Scientist: The target is a molybdopterin-dependent oxidoreductase from Burkholderia, possibly just one domain of it: MKSAFVVMAMWSMAWCNSGYCYNLTISGDISNFTDPEAKEYVFTEADLMRLPVRTIRTSTAWTPVSLFEGVSVLDILKKVGGKGKYITAYTLDDYYGDIPISDFEKYGAILAYKMNGKYLSIENFGPFFIVYPRDTGGGELSGPLYSTRFIWQIYKIIVK

The starting design is a 63-residue minibinder: MDIFPIPAEDGRYFVVLENVSPKEIRRVKSRLKDLLESGEVKLHPRGDFYIVNMPEEYLPLLQ

Where do they meet?

Colleague: The binder's strands cover a target strand carrying Asp94, Tyr95 and Tyr96, a helical patch from Pro144 to Thr148, and loop residues Trp62, Asp93 and Trp152. All structures and binding effects here come from a prediction model, with none measured in a laboratory.

Scientist: Taking mutations in the binder one mutant at a time, would Phe49→Tyr be expected to raise or lower binding?

Colleague: Lower it sharply, most likely. Either ring rests against the target's Trp62 and Ser147, and the hydroxyl adds a hydrogen bond to the Ser147 backbone. But binder Arg46 trades its Asp93 salt bridge and Tyr95 contact for backbone bonds, perhaps a poor exchange.

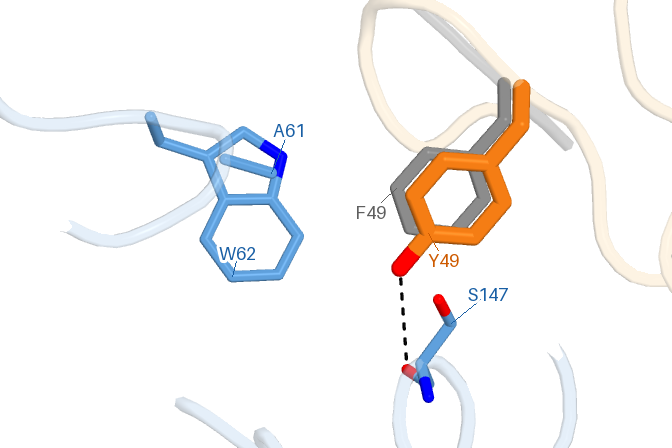
Phe49→Tyr beside Trp62 and Ser147, with old side chains gray, new ones orange and target residues blue. Throughout, dashed lines are the polar contacts of just the one model drawn; the text goes by what most predictions agree on, which may be fewer bonds.

Scientist: Does Phe4→Thr reduce predicted binding?

Colleague: No, it holds. Threonine touches the target's Pro144 as the ring did, so an aromatic seems unnecessary. The starting design remains the running best.

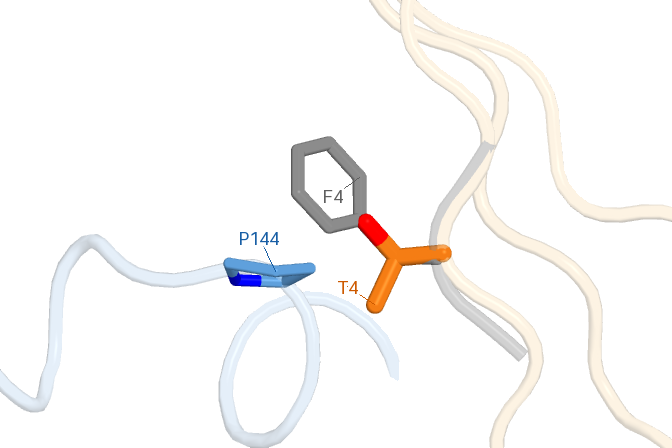
Phe4→Thr beside the target's Pro144.

Scientist: Sort Glu9→Asp + Arg46→His + Ile51→Ser: stronger, weaker or no change?

Colleague: A much weaker binder is predicted, with no reliable placement. Glu9 only grazed the target, but Arg46 engaged its Trp62, Asp93, Tyr95 and Trp152, and Ile51 covered Tyr95 and Thr148. Shortening both plausibly strips the interface, though their effects can't be separated.

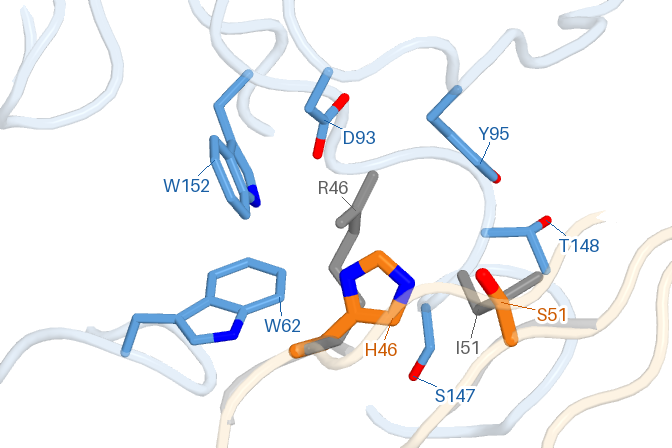
Arg46→His + Ile51→Ser overlaid on the earlier pose, near the target's Trp62, Asp93 and Tyr95.

Scientist: Would Asn53→Gln be expected to raise or lower binding?

Colleague: Raise it, most likely. Asparagine touched and hydrogen-bonded to the target's Tyr96. The longer glutamine bonds to that residue's backbone and also reaches Tyr95, while binder Glu9 settles against the target's Tyr86 and Asp98. The extra reach probably helps, and this becomes the running best.

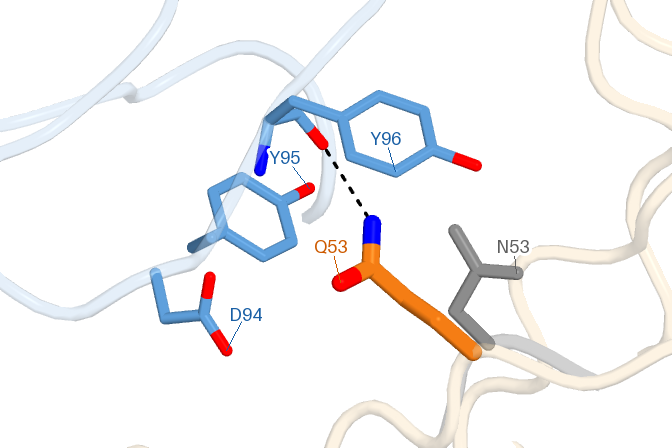
Asn53→Gln beside the target's Tyr95 and Tyr96.

Scientist: Does Ile6→Phe + Glu9→Ala + Val16→Asn reduce predicted binding?

Colleague: Yes, greatly. Phe6 retains the contacts with the target's Pro144 and Leu145, and Asn16 adds a bond to the Pro144 backbone. Ala9 keeps its backbone bond to Asp98 but stops nestling against it and Tyr86. Lost packing, or a polar group beside proline, could be responsible.

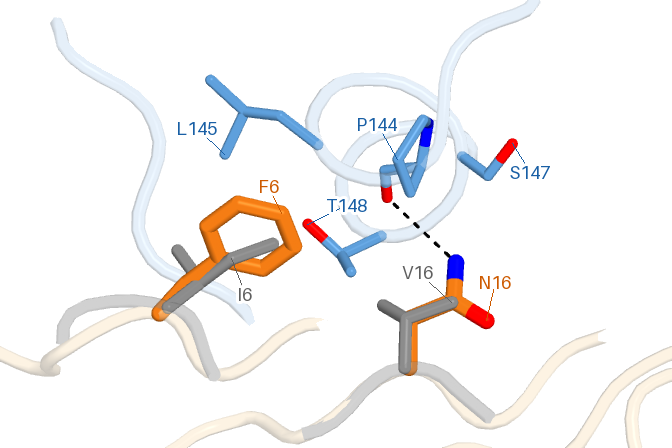
Ile6→Phe + Val16→Asn near the target's Pro144 and Leu145.

Scientist: Which bin for Phe4→Trp + Val16→Thr + Ile51→Asn?

Colleague: Predicted much weaker, without a trustworthy pose. Phe4 and Val16 leaned on the target's Pro144, and Ile51 on Tyr95 and Thr148. Adding bulk and polarity may spoil that nonpolar fit, but no single mutation can be blamed.

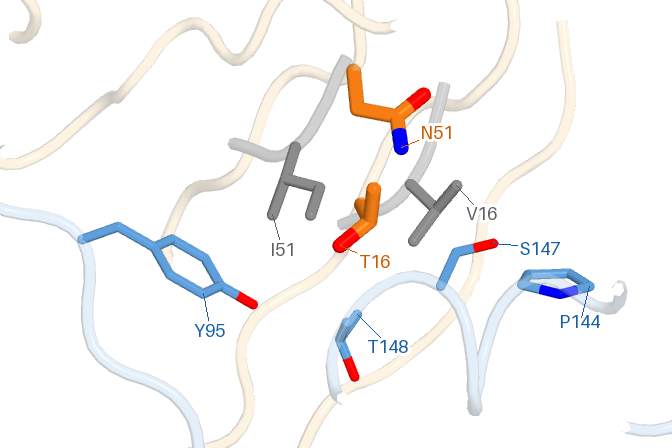
Ile51→Asn + Val16→Thr overlaid on the earlier pose, near the target's Tyr95, Pro144 and Thr148.

Scientist: Should Ile6→Leu + Arg46→Lys + Gln53→Asp raise or lower binding?

Colleague: Lower it a lot, most likely. Leu6 keeps the target's Leu145 but loses Pro144, while Lys46 preserves arginine's contacts with Trp62 and Trp152. Asp53 gives up the Tyr96 backbone bond and hardly reaches the target. I suspect that loss, though it isn't isolated.

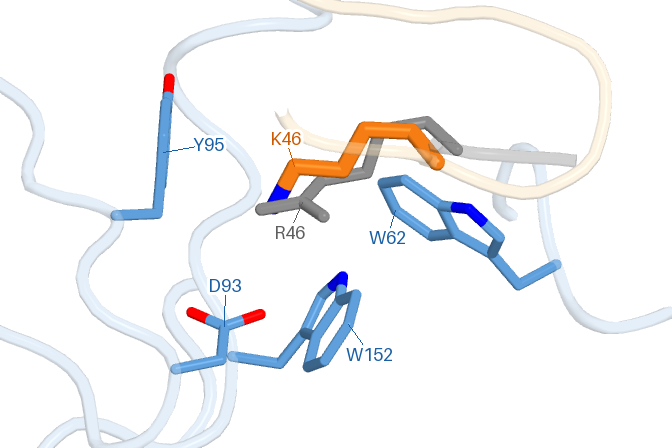
Arg46→Lys near the target's Trp62 and Trp152.

Scientist: Does Gln53→Glu reduce predicted binding?

Colleague: Yes, severely, leaving no dependable pose. Glutamate has glutamine's shape but cannot donate a hydrogen bond to the target's Tyr96 backbone. It also brings negative charge toward an already acidic strand. Either could explain the drop.

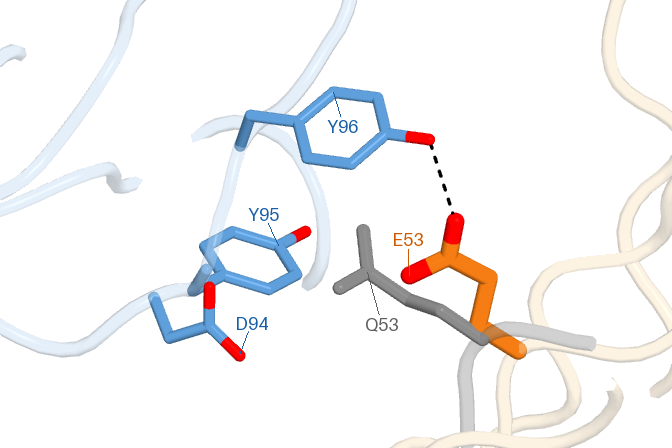
Gln53→Glu near the target's Asp94, Tyr95 and Tyr96.

Scientist: Stronger, weaker or no change for Glu9→Ile?

Colleague: Stronger, in the prediction. This loop residue keeps its backbone bond to the target's Asp98 and its packing with Asp98 and Tyr86, and now also lies against Lys160. Removing a negative charge beside Asp98 while supplying nonpolar surface probably helps. Ile9 joins Gln53 in the running best.

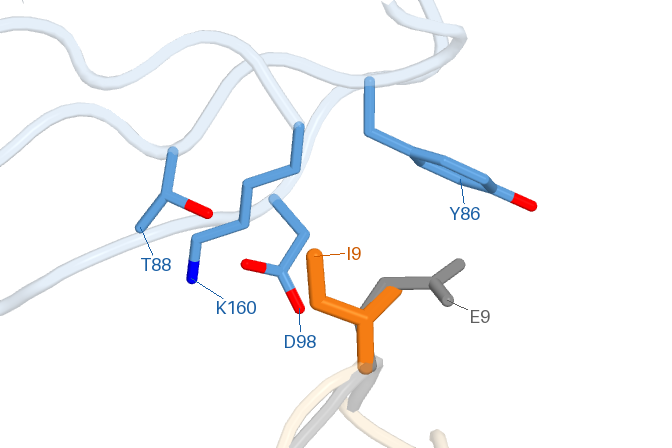
Glu9→Ile among the target's Tyr86, Asp98 and Lys160.

Scientist: Would Phe49→Gly be expected to raise or lower binding?

Colleague: Lower it steeply, most likely. Without the ring, the contacts with the target's Trp62 and Ser147 vanish. Binder Arg46 also loses its Trp62 backbone bond and Asp93 salt bridge. As with tyrosine, changing Phe49 seems to unsettle the arginine.

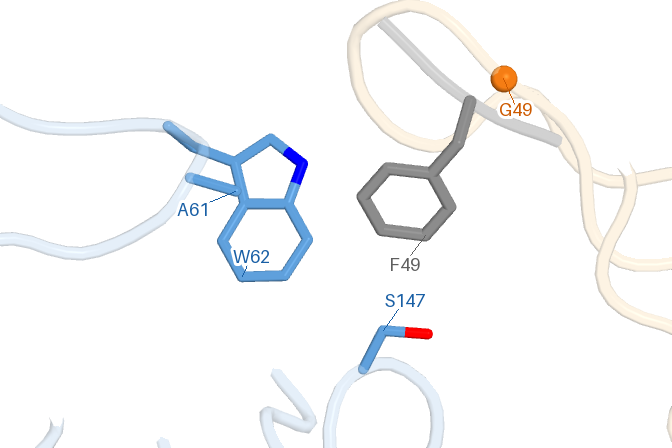
Phe49→Gly near the target's Trp62 and Ser147.

Scientist: Does Phe4→Leu reduce predicted binding?

Colleague: Yes, it reduces it. Leucine still touches the target's Pro144, and binder Ile6 and Phe14 even gain contacts. Since threonine was tolerated earlier, neither size nor the contacts explain this.

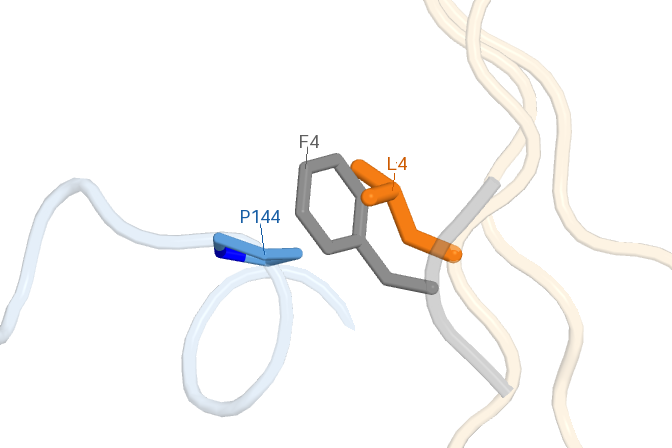
Phe4→Leu beside the target's Pro144.

Scientist: Where would you sort Ile51→Tyr?

Colleague: Much weaker, as modelled. Tyrosine keeps the target's Tyr95 and bonds to the Ser147 backbone, but loses Thr148. Binder Phe14 also leaves the target's Gly97 and Asp98, and Arg46 stops lying against Trp62. The ring may be too large for this spot.

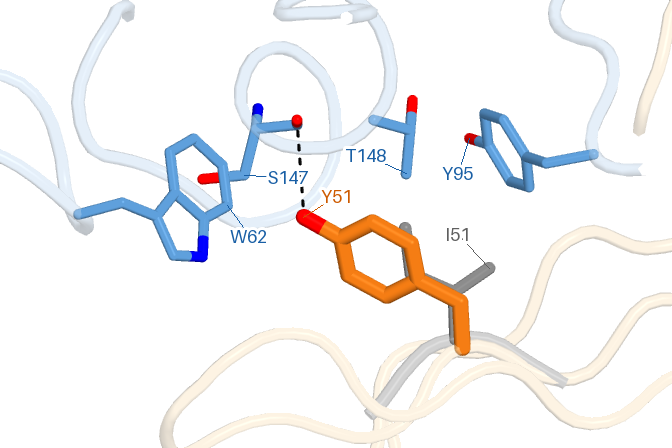
Ile51→Tyr near the target's Tyr95, Ser147 and Thr148.

Scientist: Should Ala8→Lys + Arg12→Phe + Val16→Phe raise or lower binding?

Colleague: Lower it heavily, most likely, and the model cannot place the binder with confidence. Ala8 and Arg12 only brushed the target's Asp98 and Tyr96, respectively, while Val16 sat against Pro144. Crowding is possible, but the cause is unresolved.

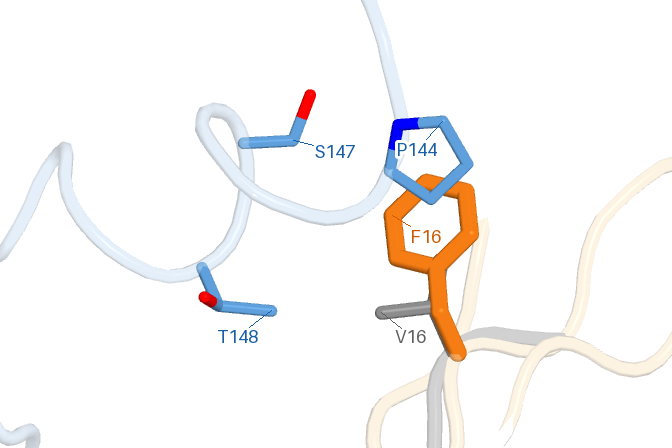
Val16→Phe near the target's Pro144, Ser147 and Thr148.

Scientist: Does Arg46→Lys alone reduce predicted binding?

Colleague: No, it holds. Lysine keeps the bond to the target's Trp62 backbone and the Trp152 contact, swaps packing on Trp62 for Tyr95, and loses the Asp93 salt bridge. That bridge therefore looks dispensable, and the earlier drop involving lysine probably came from its companion mutations. The running best keeps arginine.

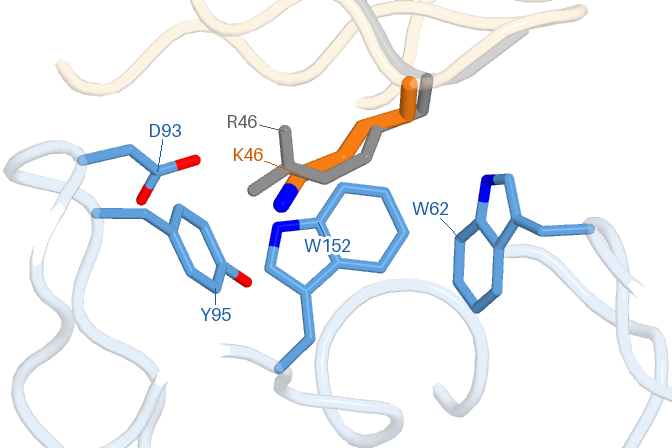
Arg46→Lys among the target's Trp62, Asp93, Tyr95 and Trp152.

Scientist: Which bin for Phe4→Met + Ile6→Leu + Phe14→Val?

Colleague: Predicted much weaker. Met4 and Leu6 still meet the target's Pro144 and Leu145, but Val14 abandons the stretch from Tyr96 to Asp98 that phenylalanine covered. Binder Ile9 and Asp10 also lose hydrogen bonds there. Uncovering that strand is a plausible cause, though not an isolated one.

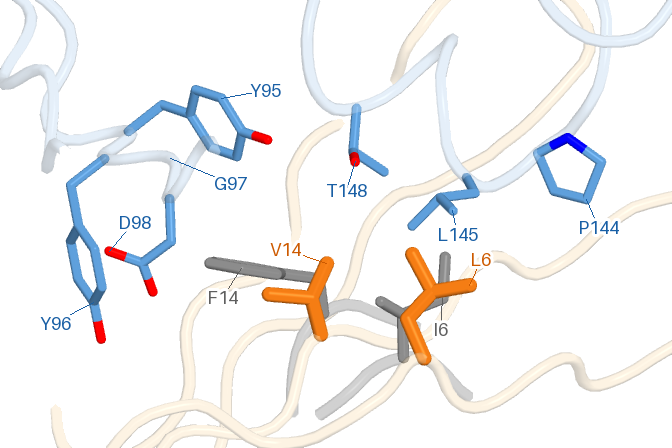
Phe14→Val + Ile6→Leu near the target's Tyr96, Gly97, Asp98 and Leu145.

Scientist: Would Ala8→Leu + Phe14→Asn + Glu18→Gln be expected to raise or lower binding?

Colleague: Raise it, most likely. Leu8 lies against the target's Tyr96 and Asp98, which Phe14 used to cover. Asn14 hydrogen-bonds to Tyr95 and the Tyr96 backbone, while position 18 still only skims Pro144. Leucine may replace the ring's packing as asparagine adds polar bonds, but credit belongs to the set. All three enter the running best.

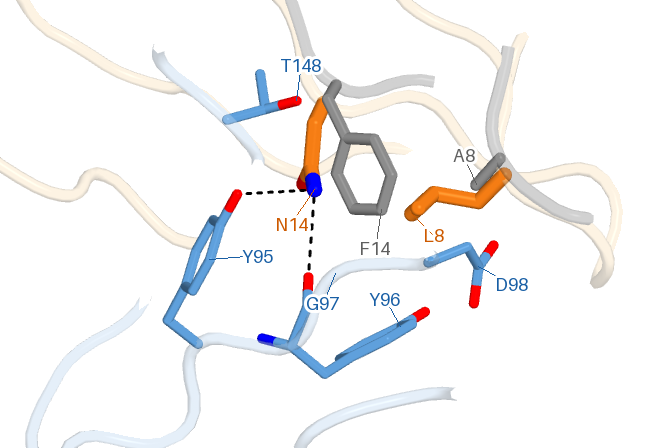
Phe14→Asn + Ala8→Leu along the target's strand from Tyr95 to Asp98.

Scientist: Does Leu8→Met reduce predicted binding?

Colleague: No, it holds. Methionine covers the target's Tyr96 and Asp98 and adds Gly97, while small contacts shift elsewhere. Either nonpolar chain seems adequate, and leucine stays.

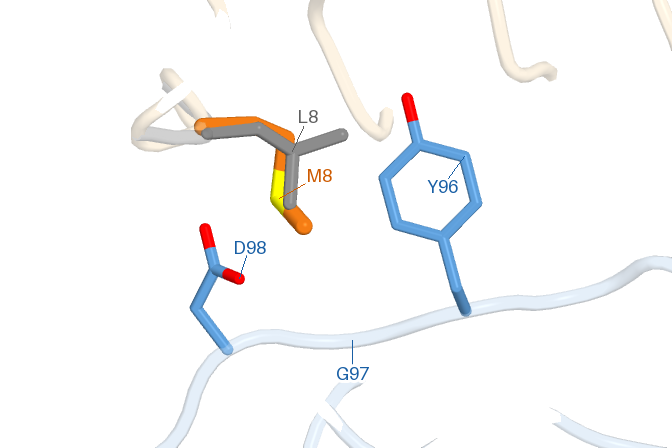
Leu8→Met beside the target's Tyr96, Gly97 and Asp98.

Scientist: Stronger, weaker or no change for Val16→Tyr + Arg46→Lys + Phe49→Leu?

Colleague: Weaker, by prediction. Tyr16 extends from the target's Pro144 to Ser147 and Thr148, Lys46 lacks the Asp93 salt bridge, and Leu49 keeps Trp62 but loses Ser147. Lysine alone was tolerated, so I suspect the other mutations or the combination.

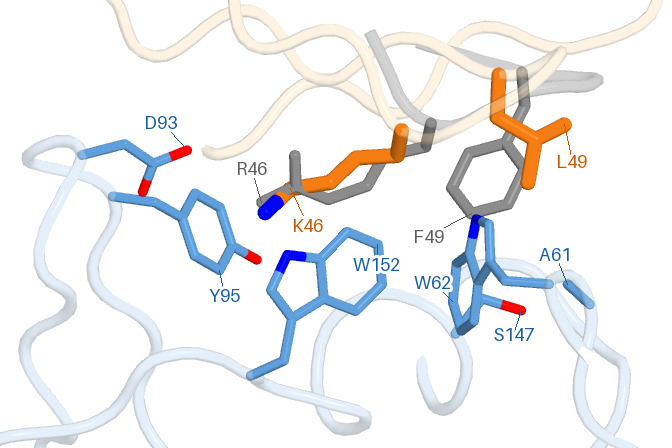
Arg46→Lys + Phe49→Leu near the target's Trp62, Asp93 and Ser147.

Scientist: Which design comes out best overall?

Colleague: The one carrying Ala8→Leu + Glu9→Ile + Phe14→Asn + Glu18→Gln + Asn53→Gln, predicted to bind far better than the start, with a confidently modelled interface: MDIFPIPLIDGRYNVVLQNVSPKEIRRVKSRLKDLLESGEVKLHPRGDFYIVQMPEEYLPLLQ

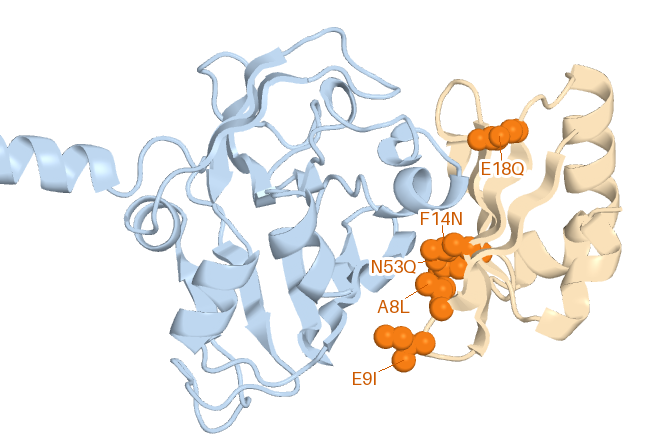
The final complex, with target pale blue, binder pale orange and side chains differing from the start as orange spheres.

Scientist: So what does this target want from a binder?

Colleague: The predictions favor neutral amides against its Tyr95 and Tyr96 strand: binder Gln53 and, with Leu8 alongside, Asn14. They favor nonpolar chains near its Asp98, with isoleucine at binder position 9 and leucine or methionine at 8. Keep binder Phe49 against the target's Trp62, Ile51 against Tyr95 and Thr148, and arginine or lysine at 46 by the tryptophans.

Binder Ile6 and Val16 are sensible to retain on the helical patch, though they changed only in combinations. Position 4 accepts phenylalanine or threonine but fares worse with leucine. Avoid acids at 53, glycine at 49, and tyrosine at 49 or 51, where an added hydrogen bond still comes with weaker predicted binding.